# Editing a minibinder against grey seal myoglobin

The target is myoglobin, the oxygen-storing protein of muscle, from the grey seal, Halichoerus grypus. The site spans helices and loops, mixing nonpolar side chains with histidines and charged residues. All structures and changes in binding described here are computed, and none is confirmed by measurement.

Target sequence: MGLSDGEWHLVLNVWGKVETDLAGHGQEVLIRLFKSHPETLEKFDKFKHLKSEDDMRRSEDLRKHGNTVLTALGGILKKKGHHEAELKPLAQSHATKHKIPIKYLEFISEAIIHVLHSKHPAEFGADAQAAMKKALELFRNDIAAKYKELGFHG

Starting binder, 75 residues: SRSERVSEMVREYQMERLPYLLMGDDSEAAEEAAEGLAEFRSDLIAFIEEEIEELGGGEEAEELEEDKEELEAEQ

Predicted starting complex, target first:
Amino acid sequence: MGLSDGEWHLVLNVWGKVETDLAGHGQEVLIRLFKSHPETLEKFDKFKHLKSEDDMRRSEDLRKHGNTVLTALGGILKKKGHHEAELKPLAQSHATKHKIPIKYLEFISEAIIHVLHSKHPAEFGADAQAAMKKALELFRNDIAAKYKELGFHG
Amino acid sequence: SRSERVSEMVREYQMERLPYLLMGDDSEAAEEAAEGLAEFRSDLIAFIEEEIEELGGGEEAEELEEDKEELEAEQ
């Protein structure tokens, strides 16, 4: 089960807009995340000194990290999750032993939706928003399933 | 296809990587995760190299080379 081809088209179309300025979108997503959930900011020694949105916007390290975050998310979204063979053994053999609470993944999802709605209202209408929420939920469900296999319950 | 196989492995790598990028930078846990991801990236690059070698060239091999170059740029 997953998104329809039409739903994937909507997701990837708006992601194309994100890719015209990954660093700028990543910057805004992280600012939204840190402002909405300050406990996430406190986990970063390199960012926790930033006191205002203006300070955050001037931070080149934050802009770079935002770019990295959205690059990783884009890699997940553009690959659609097509599994034909047992390829998981290699991935699972290197799985990190340190799990982030699923709640943080919900927080970044909320921030992404907010930023896309704000920056691309014409391209991010109700259908595109619903499709993106579904894609982000599938990603979170995949992570939750992996954590459950490893004995971590959220 | 080889490209589909690589796509699934890249997705699995990014699925592991993205939560780490959100966990912060101020702990032994963050350091340990970074080491594990570097190992994963290295093994994935090696996997892609083997697939490229088996193809021997062509458009599919060029696509895999781009995937490899993106992973190498993360280092």
């Amino acid at each position: 089960m997953g998104l329809s081809d039409g739903e994937w088209h909507l997701v990837l179309n708006v992601w194309g807009k994100v890719e015209t300025d990954l660093a700028g979108h990543g910057q805004e997503v992280l600012i939204r995340l840190f402002k909405s959930h300050p406990e996430t900011l406190e986990k970063f020694d390199k960012f926790k000194h930033l006191k205002s949105e203006d300070d955050m916007r001037r931070s080149e390290d934050l802009r770079k990290h935002g770019n990295t975050v959205l690059t990783a998310l884009g890699g997940i979204l553009k690959k659609k999750g097509h599994h034909e063979a047992e390829l998981k053994p290699l991935a699972q053999s290197h799985a990190t032993k340190h799990k982030i609470p699923i709640k943080y993944l919900e927080f970044i999802s909320e921030a992404i939706i907010h930023v896309l709605h704000s920056k691309h209202p014409a391209e991010f209408g109700a259908d595109a928003q619903a499709a993106m929420k579904k894609a982000l939920e599938l990603f979170r469900n995949d992570i939750a399933a992996k954590y459950k296999e490893l004995g971590f319950h959220g | 296809s080889r490209s589909e196989r690589v796509s699934e492995m890249v997705r699995e790598y990014q699925m592991e990587r993205l939560p780490y990028l959100l966990m912060g930078d101020d702990s032994e846990a963050a350091e340990e995760a970074a080491e594990g991801l570097a190992e994963f990236r290295s093994d994935l690059i090696a996997f892609i190299e083997e697939e490229i070698e088996e193809l021997g060239g062509g458009e599919e091999a060029e696509e895999l080379e781009e995937d490899k170059e993106e992973l190498e740029a993360e280092q």

## Glutamine 14 to tyrosine, glycine 36 to serine

How does predicted affinity respond to these binder edits?

Prediction: It rises, and both edits carry forward.

In the binder's first helix, Tyr14 meets target Ala72, Gly75 and Ile76, as glutamine does. In the second, position 36 still only grazes target His94. The ring may cover its nonpolar patch better, or serine may steady its helix; neither is tested alone.

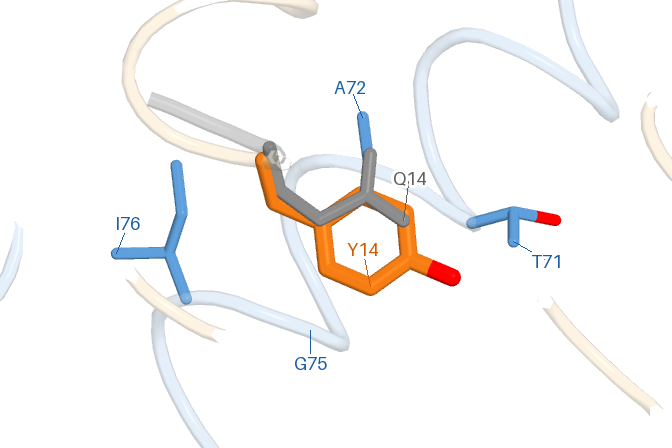
Glutamine 14 to tyrosine near target Ala72, Gly75 and Ile76, with the old side chain gray, the new orange and the target blue. In every panel, a dashed line is a polar contact in that particular model; the text counts only contacts that most of the models share.

## Glutamate 8 to methionine, methionine 15 to leucine, methionine 23 to tyrosine

Up, down or flat: where does predicted binding go?

Prediction: Down, so the edits are dropped.

Binder Met8 and Tyr23 reach additional target residues, but Leu15 loses methionine's contact with target Asp142. The binder shifts, and its Asp25 loses backbone hydrogen bonding to target Lys43, which may outweigh the added packing.

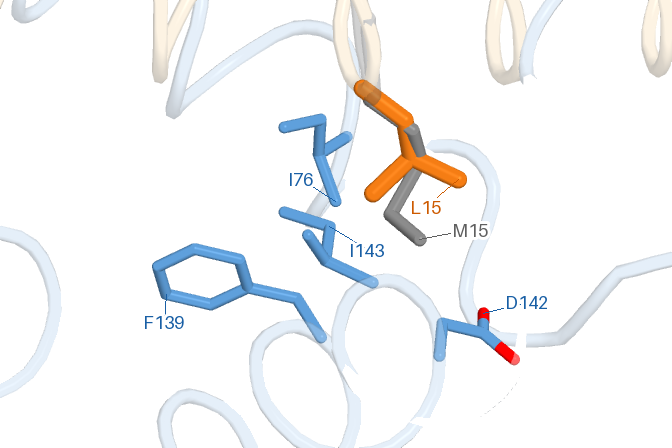
Methionine 15 to leucine near target Ile76, Phe139, Asp142 and Ile143.

## Alanine 29 to glutamate

Is this variant expected to bind worse than the best design so far?

Prediction: No, about the same. Alanine stays.

Either side chain rests against target His98 from the second helix, and the added charge finds no evident partner.

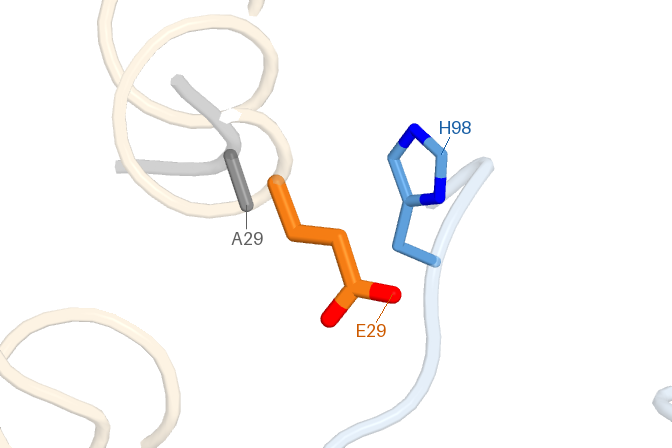
Alanine 29 to glutamate beside target His98.

## Leucine 18 to tryptophan, leucine 21 to phenylalanine

What happens to predicted affinity with these edits?

Prediction: It falls sharply. Both leucines stay.

Binder Leu18 sits among nonpolar target residues including Val69, Leu73 and Phe139, while Leu21 meets target His65, Thr68 and Val69. The variant cannot be placed reliably, so its contacts are unknown. The rings may be too bulky.

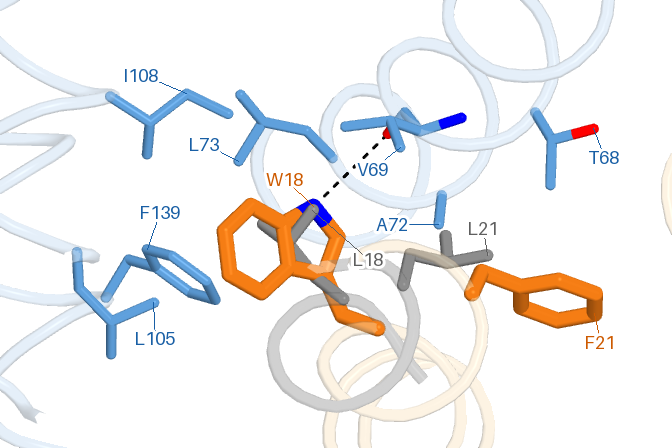
Leucine 18 to tryptophan and leucine 21 to phenylalanine, with target Thr68, Val69 and Phe139.

## Methionine 9 to alanine

Does modelled binding go up, go down or stay flat?

Prediction: Flat. Methionine stays.

Binder Met9 leans on target Leu87, whereas alanine only brushes it and target Leu90. This first-helix contact seems dispensable, though new polar contacts with target Lys80 may compensate.

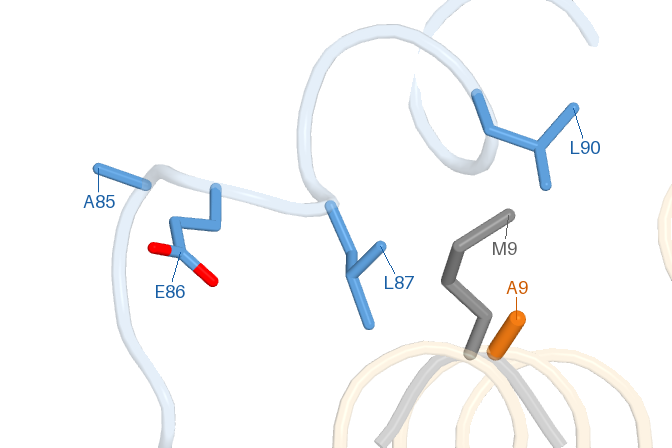
Methionine 9 to alanine near target Leu87 and Leu90.

## Methionine 23 to valine, glycine 24 to methionine, aspartate 25 to glutamine

Is predicted binding weaker than for the best design so far?

Prediction: Yes, far weaker. The edits are discarded.

Beforehand, binder Met23 touches target Ile100, and in the following loop Gly24 skims target Phe44 while Asp25 hydrogen-bonds to the backbone of target Lys43, Asp45 and Lys46. Afterwards, no trustworthy arrangement emerges. The loop may need glycine's flexibility, aspartate's short acidic side chain, or both.

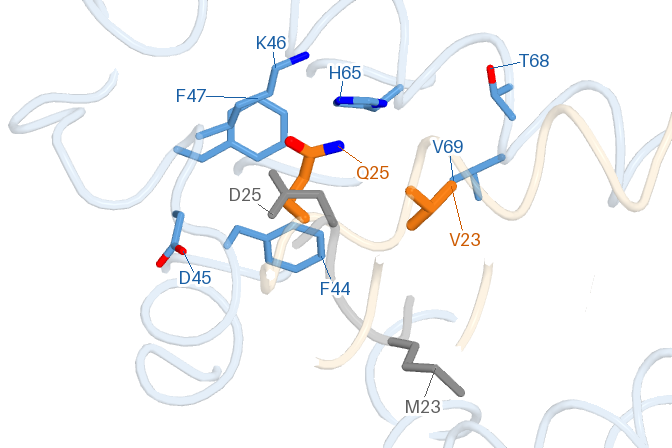
Aspartate 25 to glutamine and methionine 23 to valine, with target Phe44, Asp45 and Lys46.

## Tyrosine 14 to glutamine, methionine 15 to phenylalanine, leucine 18 to tryptophan

How does predicted affinity change?

Prediction: It falls steeply, and nothing is kept.

Binder Gln14 retains tyrosine's neighbours, Phe15 trades target Ile76 for Lys146, and Trp18 leaves target Ile76 while reaching Leu105 and Ile108. Both variants containing Trp18 fare badly, suggesting crowding, although neither isolates it.

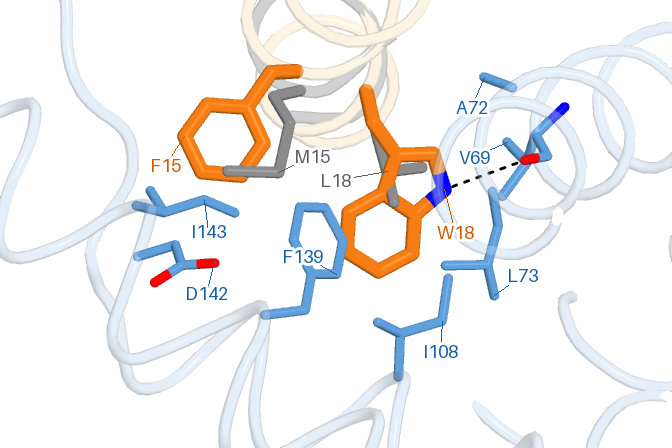
Leucine 18 to tryptophan and methionine 15 to phenylalanine near target Val69, Ile108 and Phe139.

## Valine 10 to tyrosine, arginine 11 to tyrosine, glutamate 16 to leucine

Up, down or flat: what is expected of binding?

Prediction: Probably down. The edits are set aside.

Binder Tyr10 keeps target Lys79 and adds Gly75, while Leu16, like glutamate, makes only glancing contact. Tyr11 replaces arginine's salt bridge to target Asp142 with a hydrogen bond, and losing that charge pairing is a plausible cost.

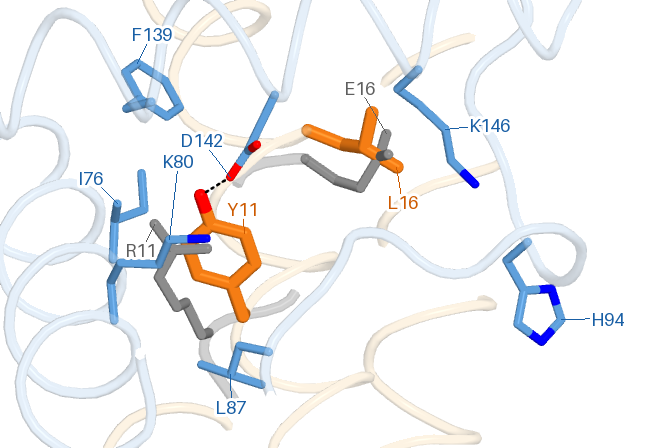
Arginine 11 to tyrosine and glutamate 16 to leucine near target Ile76, Asp142 and Lys146.

## Glutamate 16 to methionine

Is this variant a weaker predicted binder than the best design so far?

Prediction: No, a stronger one. The edit carries forward.

Binder Glu16 hardly reaches target Lys146, whereas Met16 settles against target Thr96. A flexible, uncharged side chain may fit threonine's partly nonpolar surface better in this design.

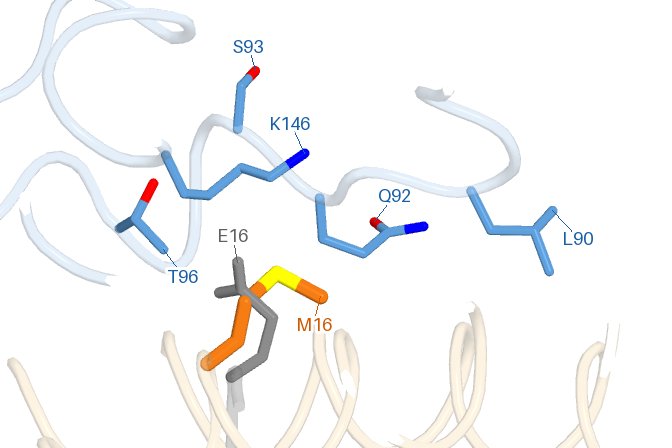
Glutamate 16 to methionine near target Thr96 and Lys146.

## Glutamate 8 to alanine, methionine 9 to leucine, alanine 29 to glutamate

What do these edits do to predicted affinity?

Prediction: It holds steady, and none is adopted.

Binder position 8 remains peripheral, and position 29 still meets target His98. Leu9 reaches target Leu87 and Leu90, where methionine now lacks steady contact, again suggesting that packing here matters little.

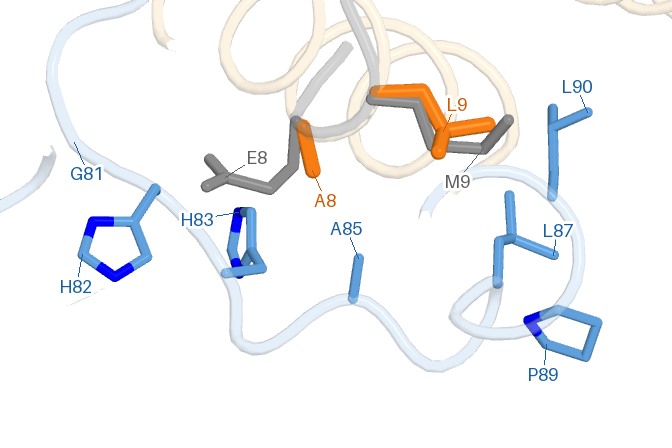
Methionine 9 to leucine and glutamate 8 to alanine near target His82, Leu87 and Leu90.

## Proline 19 to tryptophan, aspartate 26 to glutamate, alanine 33 to threonine

Is computed binding up, down or flat?

Prediction: Flat, so the edits are left behind.

Binder Trp19 keeps target Ile100 and Leu105, exchanging Ile143 for Lys99 and Pro101. Binder Glu26 gains a salt bridge to target Lys48 but lies near the like-charged Asp45, and binder Thr33 hydrogen-bonds to target His98. Gains and costs may cancel.

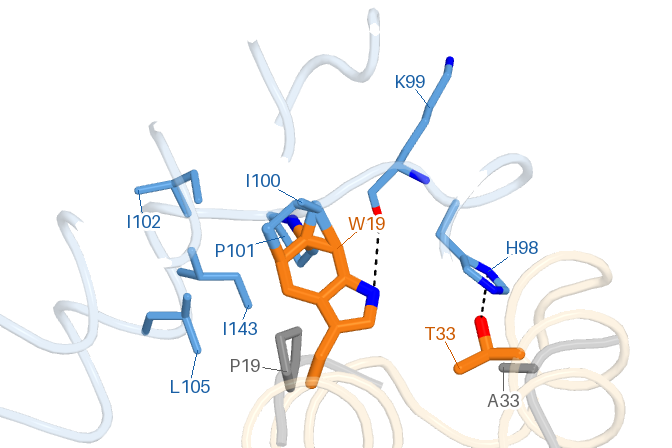
Proline 19 to tryptophan and alanine 33 to threonine near target His98, Ile100 and Leu105.

## Glutamate 70 to histidine

Does predicted binding fall below that of the best design so far?

Prediction: No, it is about level. Glutamate stays.

Both side chains touch target Thr71 from the third helix, so this contact appears not to need a negative charge.

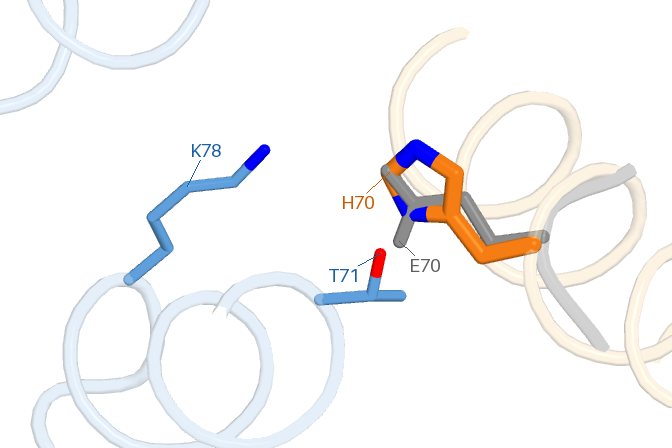
Glutamate 70 to histidine near target Thr71 and Lys78.

## Glutamate 4 to alanine, methionine 16 to glutamate, proline 19 to methionine

What change in predicted affinity follows?

Prediction: It rises, and all three edits carry forward.

Binder Met19 keeps target Ile100 and Ile143 and swaps Leu105 for Tyr147. The restored Glu16 holds methionine's contact with target Thr96 and adds a hydrogen bond. Position 4, previously without steady contact, skims target Leu87. Methionine may suit both the nonpolar patch and the first helix better than proline, but no edit earns sole credit.

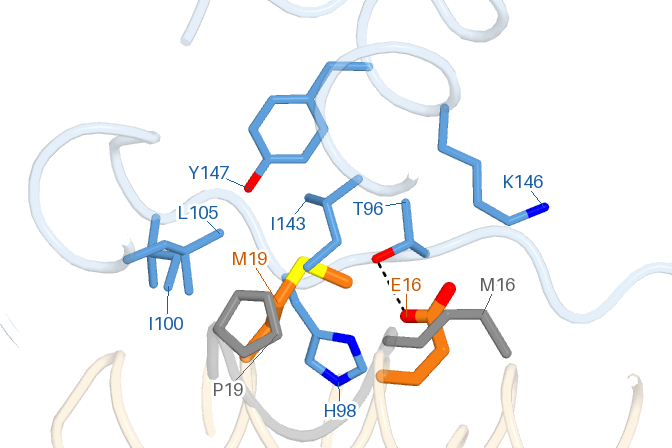
Proline 19 to methionine and methionine 16 to glutamate near target Thr96, Ile100 and Tyr147.

## Glutamate 16 to tyrosine

Up, down or flat: how does modelled binding move?

Prediction: Flat. Glutamate stays.

Binder Tyr16 gives up the hydrogen bond to target Thr96 and lies against target Ala91, Ala95 and Lys146. Binder Asp43 also loses target His94. The ring's packing may just offset these losses.

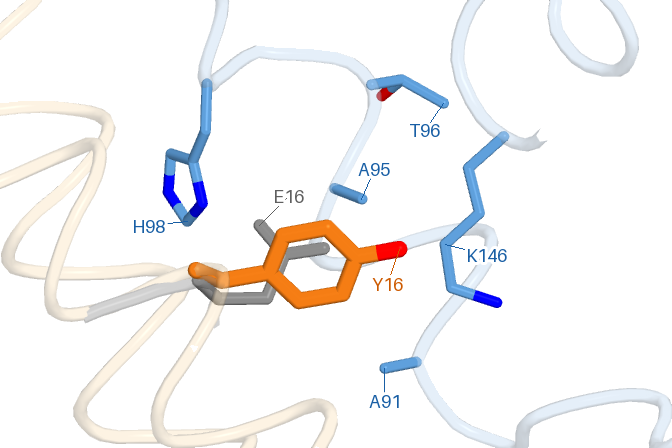
Glutamate 16 to tyrosine near target Ala91, Ala95, Thr96 and Lys146.

## Leucine 22 to phenylalanine

Is this variant predicted to bind worse than the best design so far?

Prediction: Yes, far worse. Leucine stays.

Near the end of the first helix, Phe22 keeps leucine's contacts with target Ile100 and Ile108 and adds Val69. However, binder Glu16 loses its hydrogen bond to target Thr96, and binder Arg17 leaves target Ala72. The ring may be too large, unseating the helix.

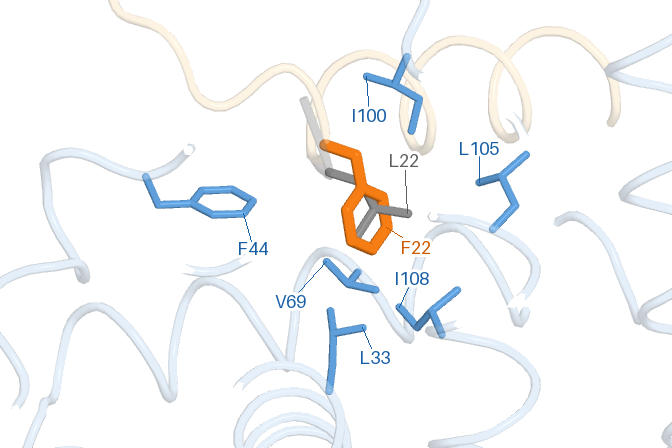
Leucine 22 to phenylalanine near target Val69, Ile100 and Ile108.

## What this target wants from a binder

The best design overall has far better predicted binding than the start and a confidently modelled interface. It carries glutamate 4 to alanine, glutamine 14 to tyrosine, proline 19 to methionine and glycine 36 to serine.

Final binder: SRSARVSEMVREYYMERLMYLLMGDDSEAAEEAAESLAEFRSDLIAFIEEEIEELGGGEEAEELEEDKEELEAEQ

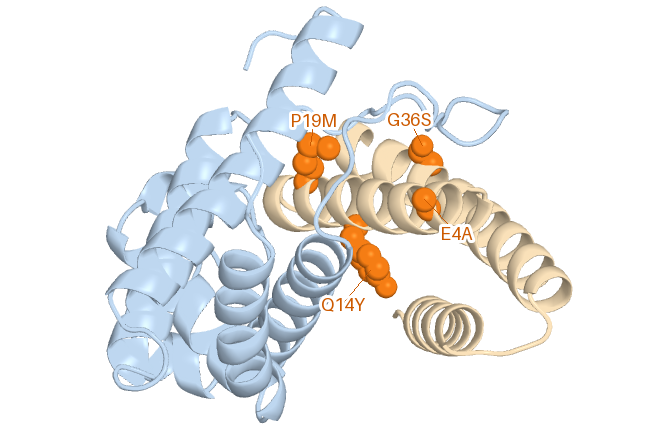
The final complex, with the target pale blue, the binder pale orange and side chains that differ from the start as orange spheres.

The predictions favor a first helix bearing nonaromatic, nonpolar side chains: Met15 and Leu18 against target Ile76, Met19 and Leu22 against target Ile100, and Leu21 against target Val69. Tyr14 fits beside target Ala72 and Gly75, though neither its benefit nor Met19's is isolated.

They also favor keeping binder Arg11 paired with target Asp142, and the binder's Gly24 and Asp25 beside the target backbone. Position 16 can reach target Thr96 with methionine or glutamate, apparently depending on its neighbours, while binder positions 9, 29 and 70 tolerate the edits tried.

The clearest thing to avoid is phenylalanine at binder position 22, and combined edits cast similar doubt on rings at 15, 18 and 21. Touching more of this target does not by itself improve predicted binding.